The target is a DUF433 domain-containing protein from Nostocales.

Target sequence: MTFSDKLIKMPINWREHVVSSSDILRGKPRIQGTRIPVSLILGYLATGKTHDQILQEFPDLQQDQILACLDYARDLANFETVAS

Starting nanobody, numbered sequentially along the chain: EVQLVESGGGLVQAGGSLRLSCAASGFTVSDYDMGWYRQAPGKQRVVVASIVGRVEPNYANSVKGRFTISRDNAKNTVYLQMNSLKPEDTAVYYCARIEFEDGKYYHSWGQGTQVTVSS

Here is the predicted structure of the unmutated complex.
């Protein structure tokens, strides 16, 4: 694939998609504008679900939000690995 | 019982605006997450905009900056302001009450209102 109109995308930054607030899920990281915790999406991915399968289960989600959950986990792995 | 009645759809030229309304009965809209979804012919129903909690809006990428979801709690009504409409916005638009339980979303749907955007 070349640099066509479908393949040039900005890198996903979880900070634009994942939020925490004390009044929703007791502050667990969640996809902004939903009550879906990041951990639930990561759990689906860990069982081998495809992005398309997740989007079918959660019509409230878009592809970038699934990628944001992965970006969140990547970022967390850099910090939590050092601390423990 | 739980009823959602969408209105405000119609035929509009590209670049135009429409305001959709969703009148709710049988529940108080401020007690629930609410959303607007759309379904083009032969396509899956997908989220366009939602409000979670008090005032946390979320928008599909294709409508960000053009659409605004809001609530009027005194009228028990949810709105979708649609500006800068494009032919690809043509769809049946559905209002929904959203409940999240045991890792799953449950939607109570309205009957829908047609929006047709001509070029």

All structures and binding changes here are computed predictions, not measurements.

Should Tyr105Asn be made in the binder's CDR3, predicted recognition of the target deteriorates sharply. The tyrosine hydrogen-bonds to the backbone of target Arg35 and rests against Ile36 and Asp60, whereas the variant has no reliable bound position. In this sequence context, the shorter amide apparently cannot make up for the ring's reach and surface.

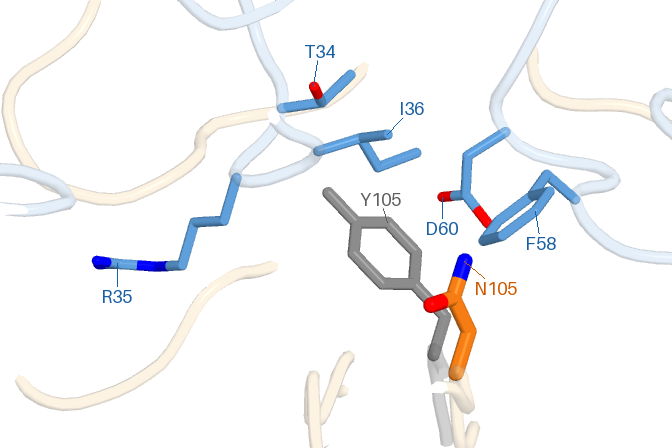
Tyr105Asn overlaid near target Arg35, Ile36 and Asp60, with the old side chain gray, the new one orange and target residues blue. The close-ups each come from a single predicted structure, whose polar contacts are dashed; the text counts only contacts that most of the models share.

Here Ser50Tyr with Ile98Arg greatly lowers predicted binding. Ser50 in CDR2 hydrogen-bonds to the backbone of target Gly33, and Ile98 in CDR3 only grazes target Asp60. The new contacts are uncertain. A ring may crowd the close approach that serine allows, but the arginine could also be responsible.

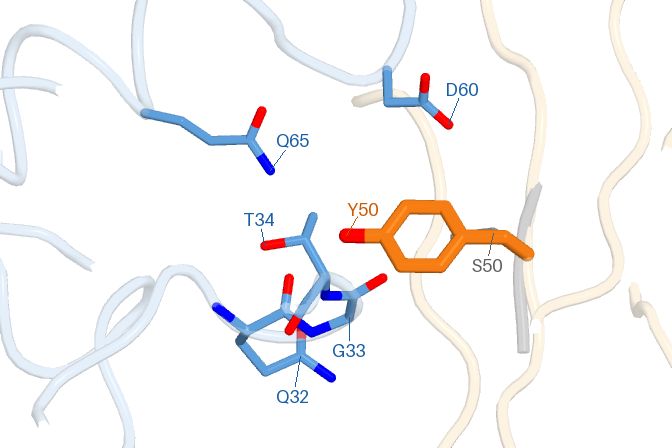
Ser50Tyr overlaid near target Gln32, Gly33 and Thr34.

With Asp33Glu and Glu56Ser, the binder is expected to hold the target far less firmly. Both original residues form salt bridges, Asp33 in CDR1 with target Arg35 and Glu56 in CDR2 with target Arg30. Lengthening one acid and removing the other could disturb both pairings, and no dependable complex emerges.

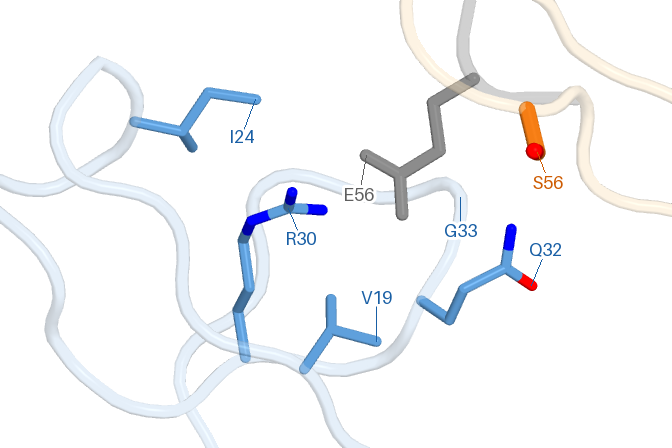
Glu56Ser overlaid near target Arg30, Gln32 and Gly33.

Should Val52Leu, Glu56Val and Ile98His be made, modelled recognition deteriorates severely. Val52 in CDR2 lies against the target loop at Gly33, Thr34 and Arg35, where leucine may be too long. Valine at binder position 56 cannot pair with target Arg30, while the histidine replaces only a marginal contact. With the variant's placement unclear, these effects cannot be separated.

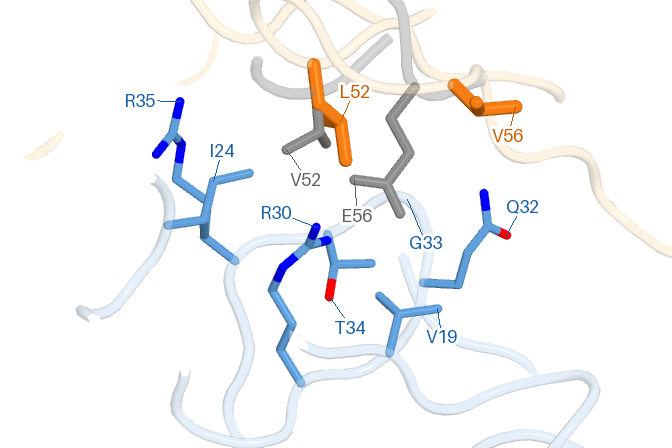
Val52Leu and Glu56Val overlaid near target Arg30, Gly33, Thr34 and Arg35.

Here Ser50Ile alone lowers predicted binding and leaves the docking uncertain. Isoleucine has no hydroxyl to offer the backbone of target Gly33, and it adds branched bulk. This suggests that a small polar side chain suits the spot.

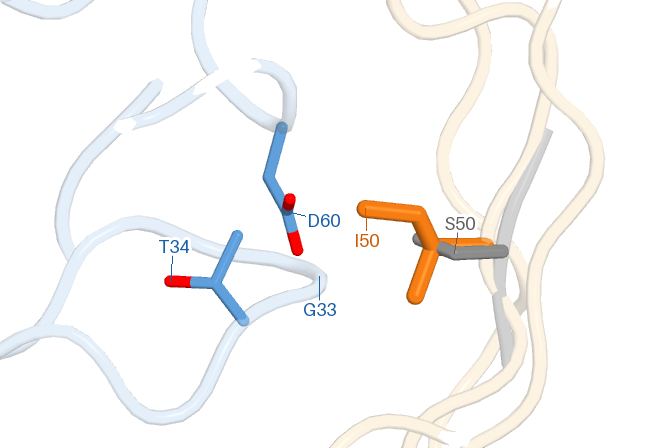
Ser50Ile beside target Gly33, Thr34 and Asp60.

With Arg54Lys and Asn58Ser, both in CDR2, the binder is predicted to hold the target more firmly, and this variant becomes the baseline. Position 54 makes no lasting contact before or after. Asn58 sits against target Gly33, whereas serine only brushes Gln32 and Gly33. Elsewhere, binder Tyr105 gains packing against target Arg35. A smaller residue at 58 may let the surfaces settle together, though neither mutation is tested alone.

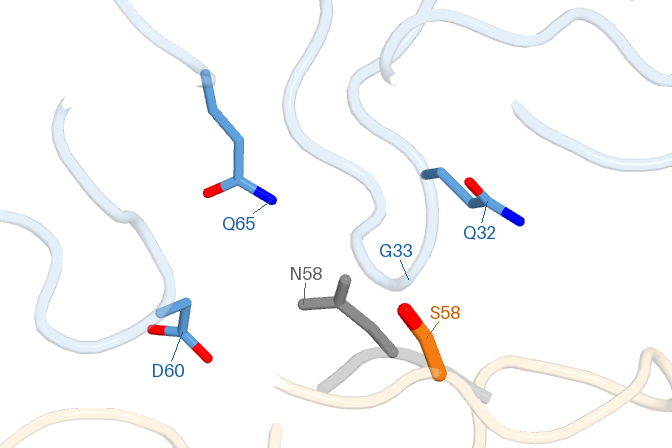
Asn58Ser beside target Gln32 and Gly33.

Should Ile98Leu, Gly103Ala and Tyr105Ile be made in CDR3, predicted recognition falls steeply. Binder Ile98 and Gly103 only skim target Asp60 and Leu40, respectively, while Tyr105 meets target Arg35, Ile36, Phe58 and Asp60. The variant cannot be placed with confidence. Isoleucine's lack of a hydrogen-bonding group at 105 is one plausible cause, and the loss of glycine's flexibility is another.

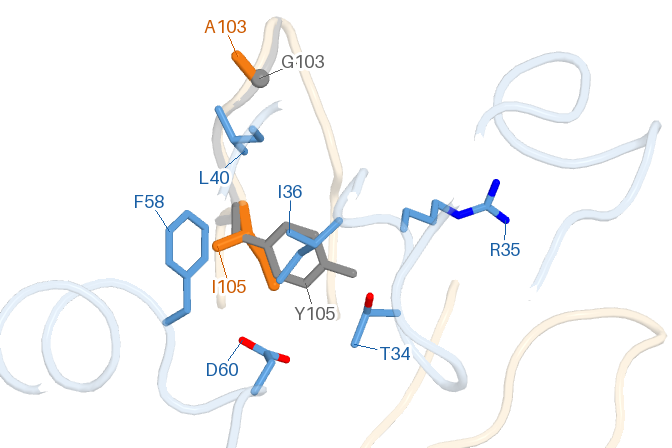
Tyr105Ile and Gly103Ala overlaid near target Arg35, Ile36, Leu40 and Asp60.

Here Asp33Ser drastically lowers computed binding. The aspartate lies against target Arg35 and pairs with its positive charge. Serine is shorter and neutral, and no clear binding arrangement survives. As this is the only mutation, it is good evidence that the salt bridge anchors the modelled interface.

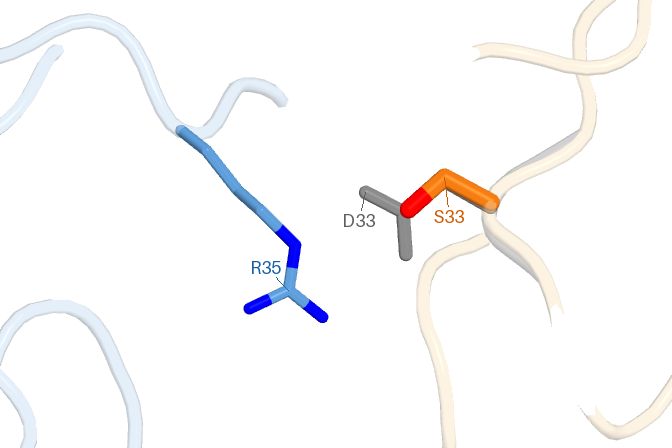
Asp33Ser overlaid near target Arg35.

With Gly53Glu, Ser58Asp and Tyr105Trp, the binder's predicted hold is much weaker. In CDR2, Gly53 lightly touches target Arg35, as Ser58 does target Gln32 and Gly33. Acids there may be costly to strip of water, and tryptophan may overfill the tyrosine's place beside target Ile36 and Asp60. The resulting structure is too uncertain to tell.

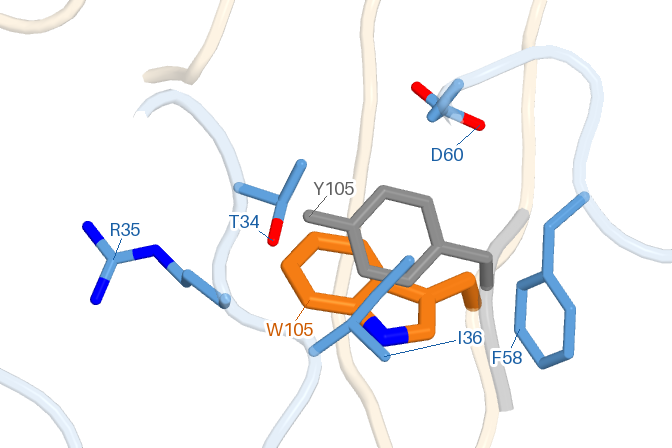
Tyr105Trp overlaid near target Ile36, Phe58 and Asp60.

Should Asp33Gln and Val52Leu be made, recognition is expected to deteriorate greatly. Glutamine can hydrogen-bond but lacks the charge that pairs with target Arg35, and leucine enlarges a side chain already resting on target Gly33 through Arg35. No trustworthy new contacts appear. Given Asp33Ser, the lost charge could be explanation enough.

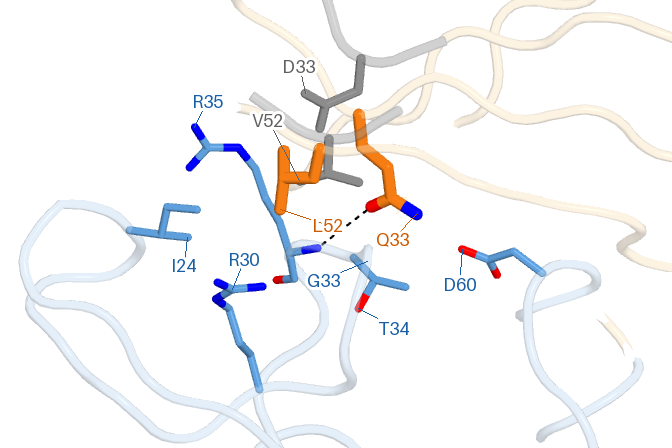
Val52Leu and Asp33Gln beside target Gly33, Thr34 and Arg35.

Here Val55Asp, Pro57Leu and Glu101Arg together raise predicted binding, and all three join the baseline. Positions 55 in CDR2 and 101 in CDR3 have no consistent target contact in either form. Neither does Pro57, but Leu57 hydrogen-bonds through its backbone to target Gln32, and neighboring binder Glu56 now nestles against target Gln32 and Gly33. Replacing proline frees a backbone NH and relaxes the chain, which could explain the gain, although the credit belongs to the set.

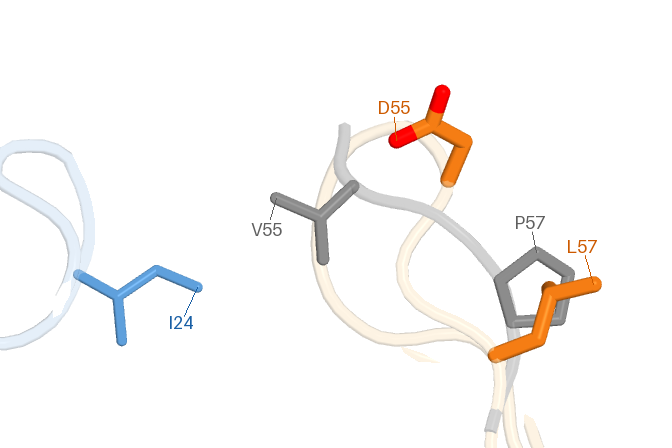
Pro57Leu and Val55Asp shown with target Ile24.

With Val52Asn, Leu57Tyr and Phe100Asp, the modelled binder holds the target far less firmly. Phe100 in CDR3 covers target Arg35, Pro37 and Leu40, a largely nonpolar patch that probably suits a small acid poorly. Asparagine likewise brings polarity where valine meets target Gly33 and Thr34. Tyrosine could in principle keep the backbone bond to target Gln32, but the variant's contacts are unresolved.

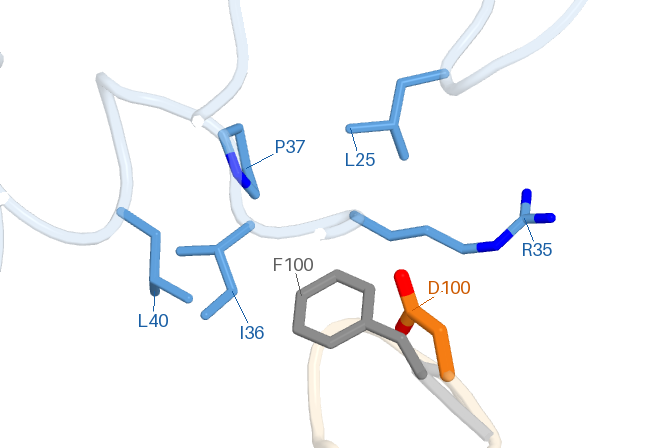
Phe100Asp overlaid near target Arg35, Pro37 and Leu40.

Should Asp33Asn, Ser50Asp and Tyr105Phe be made, computed recognition deteriorates sharply. Each mutation roughly preserves size but alters polar chemistry. Asparagine drops the charge facing target Arg35, aspartate replaces the hydroxyl bonded to target Gly33, and phenylalanine lacks the hydroxyl for the backbone of target Arg35. No convincing complex results, and any of the three could contribute.

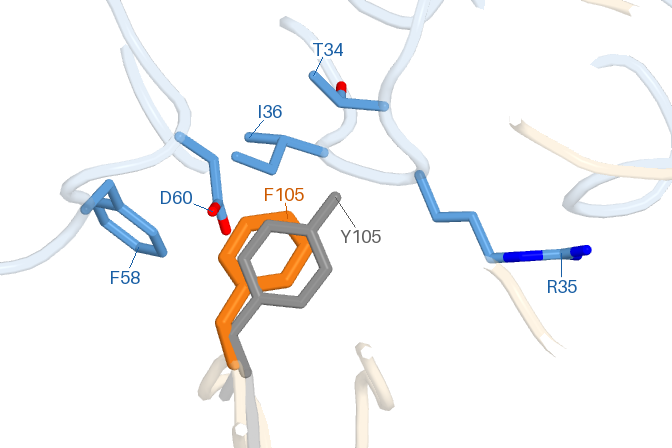
Tyr105Phe overlaid near target Arg35, Ile36 and Asp60.

Here Val52Gln, Glu56Asp and Leu57Glu lower predicted binding by a wide margin. Binder Glu56 bridges to target Arg30, lies along Gln32 and Gly33, and hydrogen-bonds to the Gly33 backbone. Aspartate keeps the charge but may not reach. The other mutations put long polar side chains where Val52 meets target Gly33 and Thr34 and where Leu57 bonds to target Gln32. Without a reliable structure, the cause stays open.

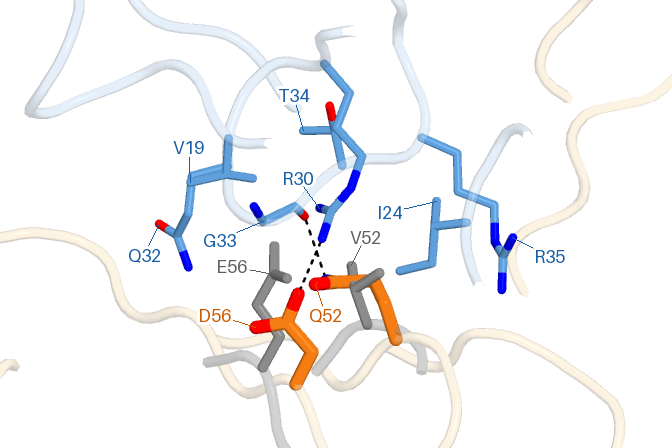
Val52Gln and Glu56Asp beside target Arg30, Gln32, Gly33 and Thr34.

With Val52Ala, Gly103Ala and Tyr105Asn, the binder is predicted to grip the target much less firmly. Alanine at 52 offers less surface to target Gly33 and Thr34, alanine at 103 may stiffen CDR3 near target Leu40, and asparagine removes the ring lying against target Ile36, Phe58 and Asp60. The docking is too doubtful to single out one change.

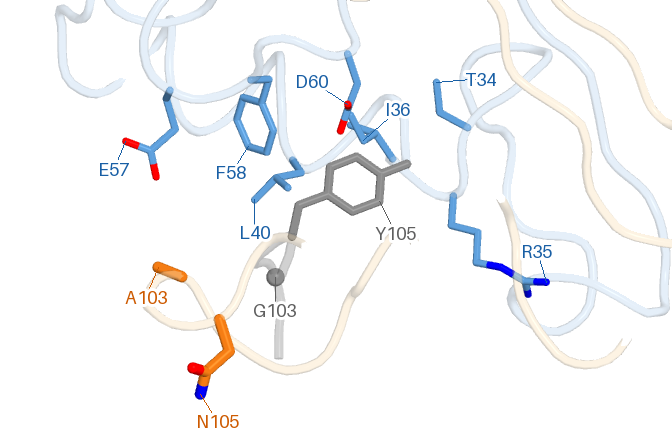
Tyr105Asn and Gly103Ala overlaid near target Ile36, Leu40, Phe58 and Asp60.

Should Tyr105Asn be made alone on the current baseline, predicted recognition improves, and the mutation is kept. Asparagine gives up the bond to target Arg35 and the contact with Phe58, but stays against Ile36 and Asp60 and adds a hydrogen bond to Asp60. That bond may outweigh the losses, which include binder Val47's packing against target Pro59. The same mutation fares badly in the starting design, so its effect depends on the intervening mutations, perhaps because a better-seated CDR2 makes the ring dispensable. It also implicates Val52Ala, Gly103Ala or both in the preceding variant's decline.

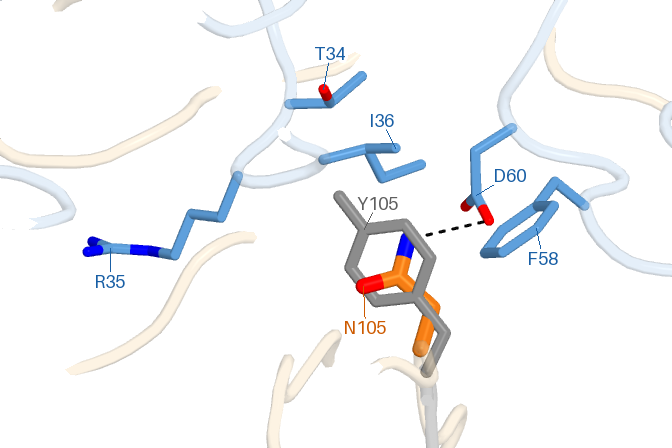
Tyr105Asn beside target Arg35, Ile36, Phe58 and Asp60.

This variant is the best overall, with predicted binding far above the start. It carries Arg54Lys, Val55Asp, Pro57Leu, Asn58Ser, Glu101Arg and Tyr105Asn.

Final sequence: EVQLVESGGGLVQAGGSLRLSCAASGFTVSDYDMGWYRQAPGKQRVVVASIVGKDELSYANSVKGRFTISRDNAKNTVYLQMNSLKPEDTAVYYCARIEFRDGKNYHSWGQGTQVTVSS

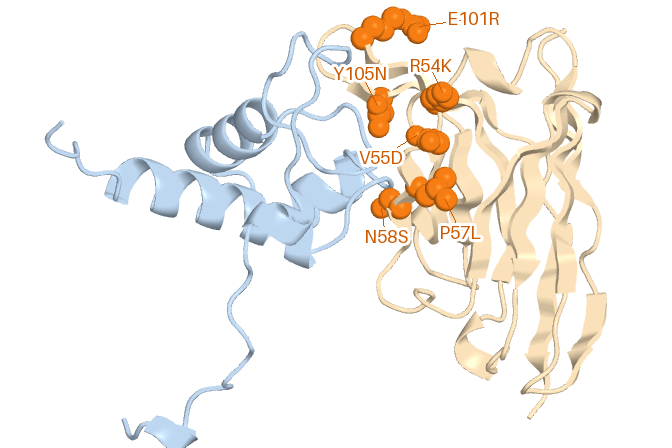
The final complex, with the target pale blue, the binder pale orange and side chains that differ from the start as orange spheres.

The predictions favor a binder that engages two target loop segments, Arg30 to Pro37 and Pro59 to Gln62. Along the first, they favor the acids Asp33 and Glu56 opposite target Arg35 and Arg30, a small hydroxyl at Ser50, a compact nonpolar Val52, and a backbone at 57 free to bond with target Gln32. The binder's aromatic Phe100 covers target Arg35 to Pro37 and the helix residue Leu40.

Along the second, the favored design surrounds target Asp60 with hydrogen bonds from binder Tyr37, Asn105 and His107. The framework adds a backbone bond from Val47 to target Pro59, contacts from Gln44 to target Leu55 and Gln56, and bonds from Asn61 to target Gln62 and Asp64. Of these binder positions, only 105 is tested by mutation.

The predictions argue most directly against neutralizing binder Asp33 or putting bulk at Ser50. Replacing Val52, Glu56, Phe100 or Gly103 also looks risky, though that evidence comes only from combined mutations. At 105 they favor a hydrogen-bonding side chain, with the choice between tyrosine and asparagine depending on the rest of the binder.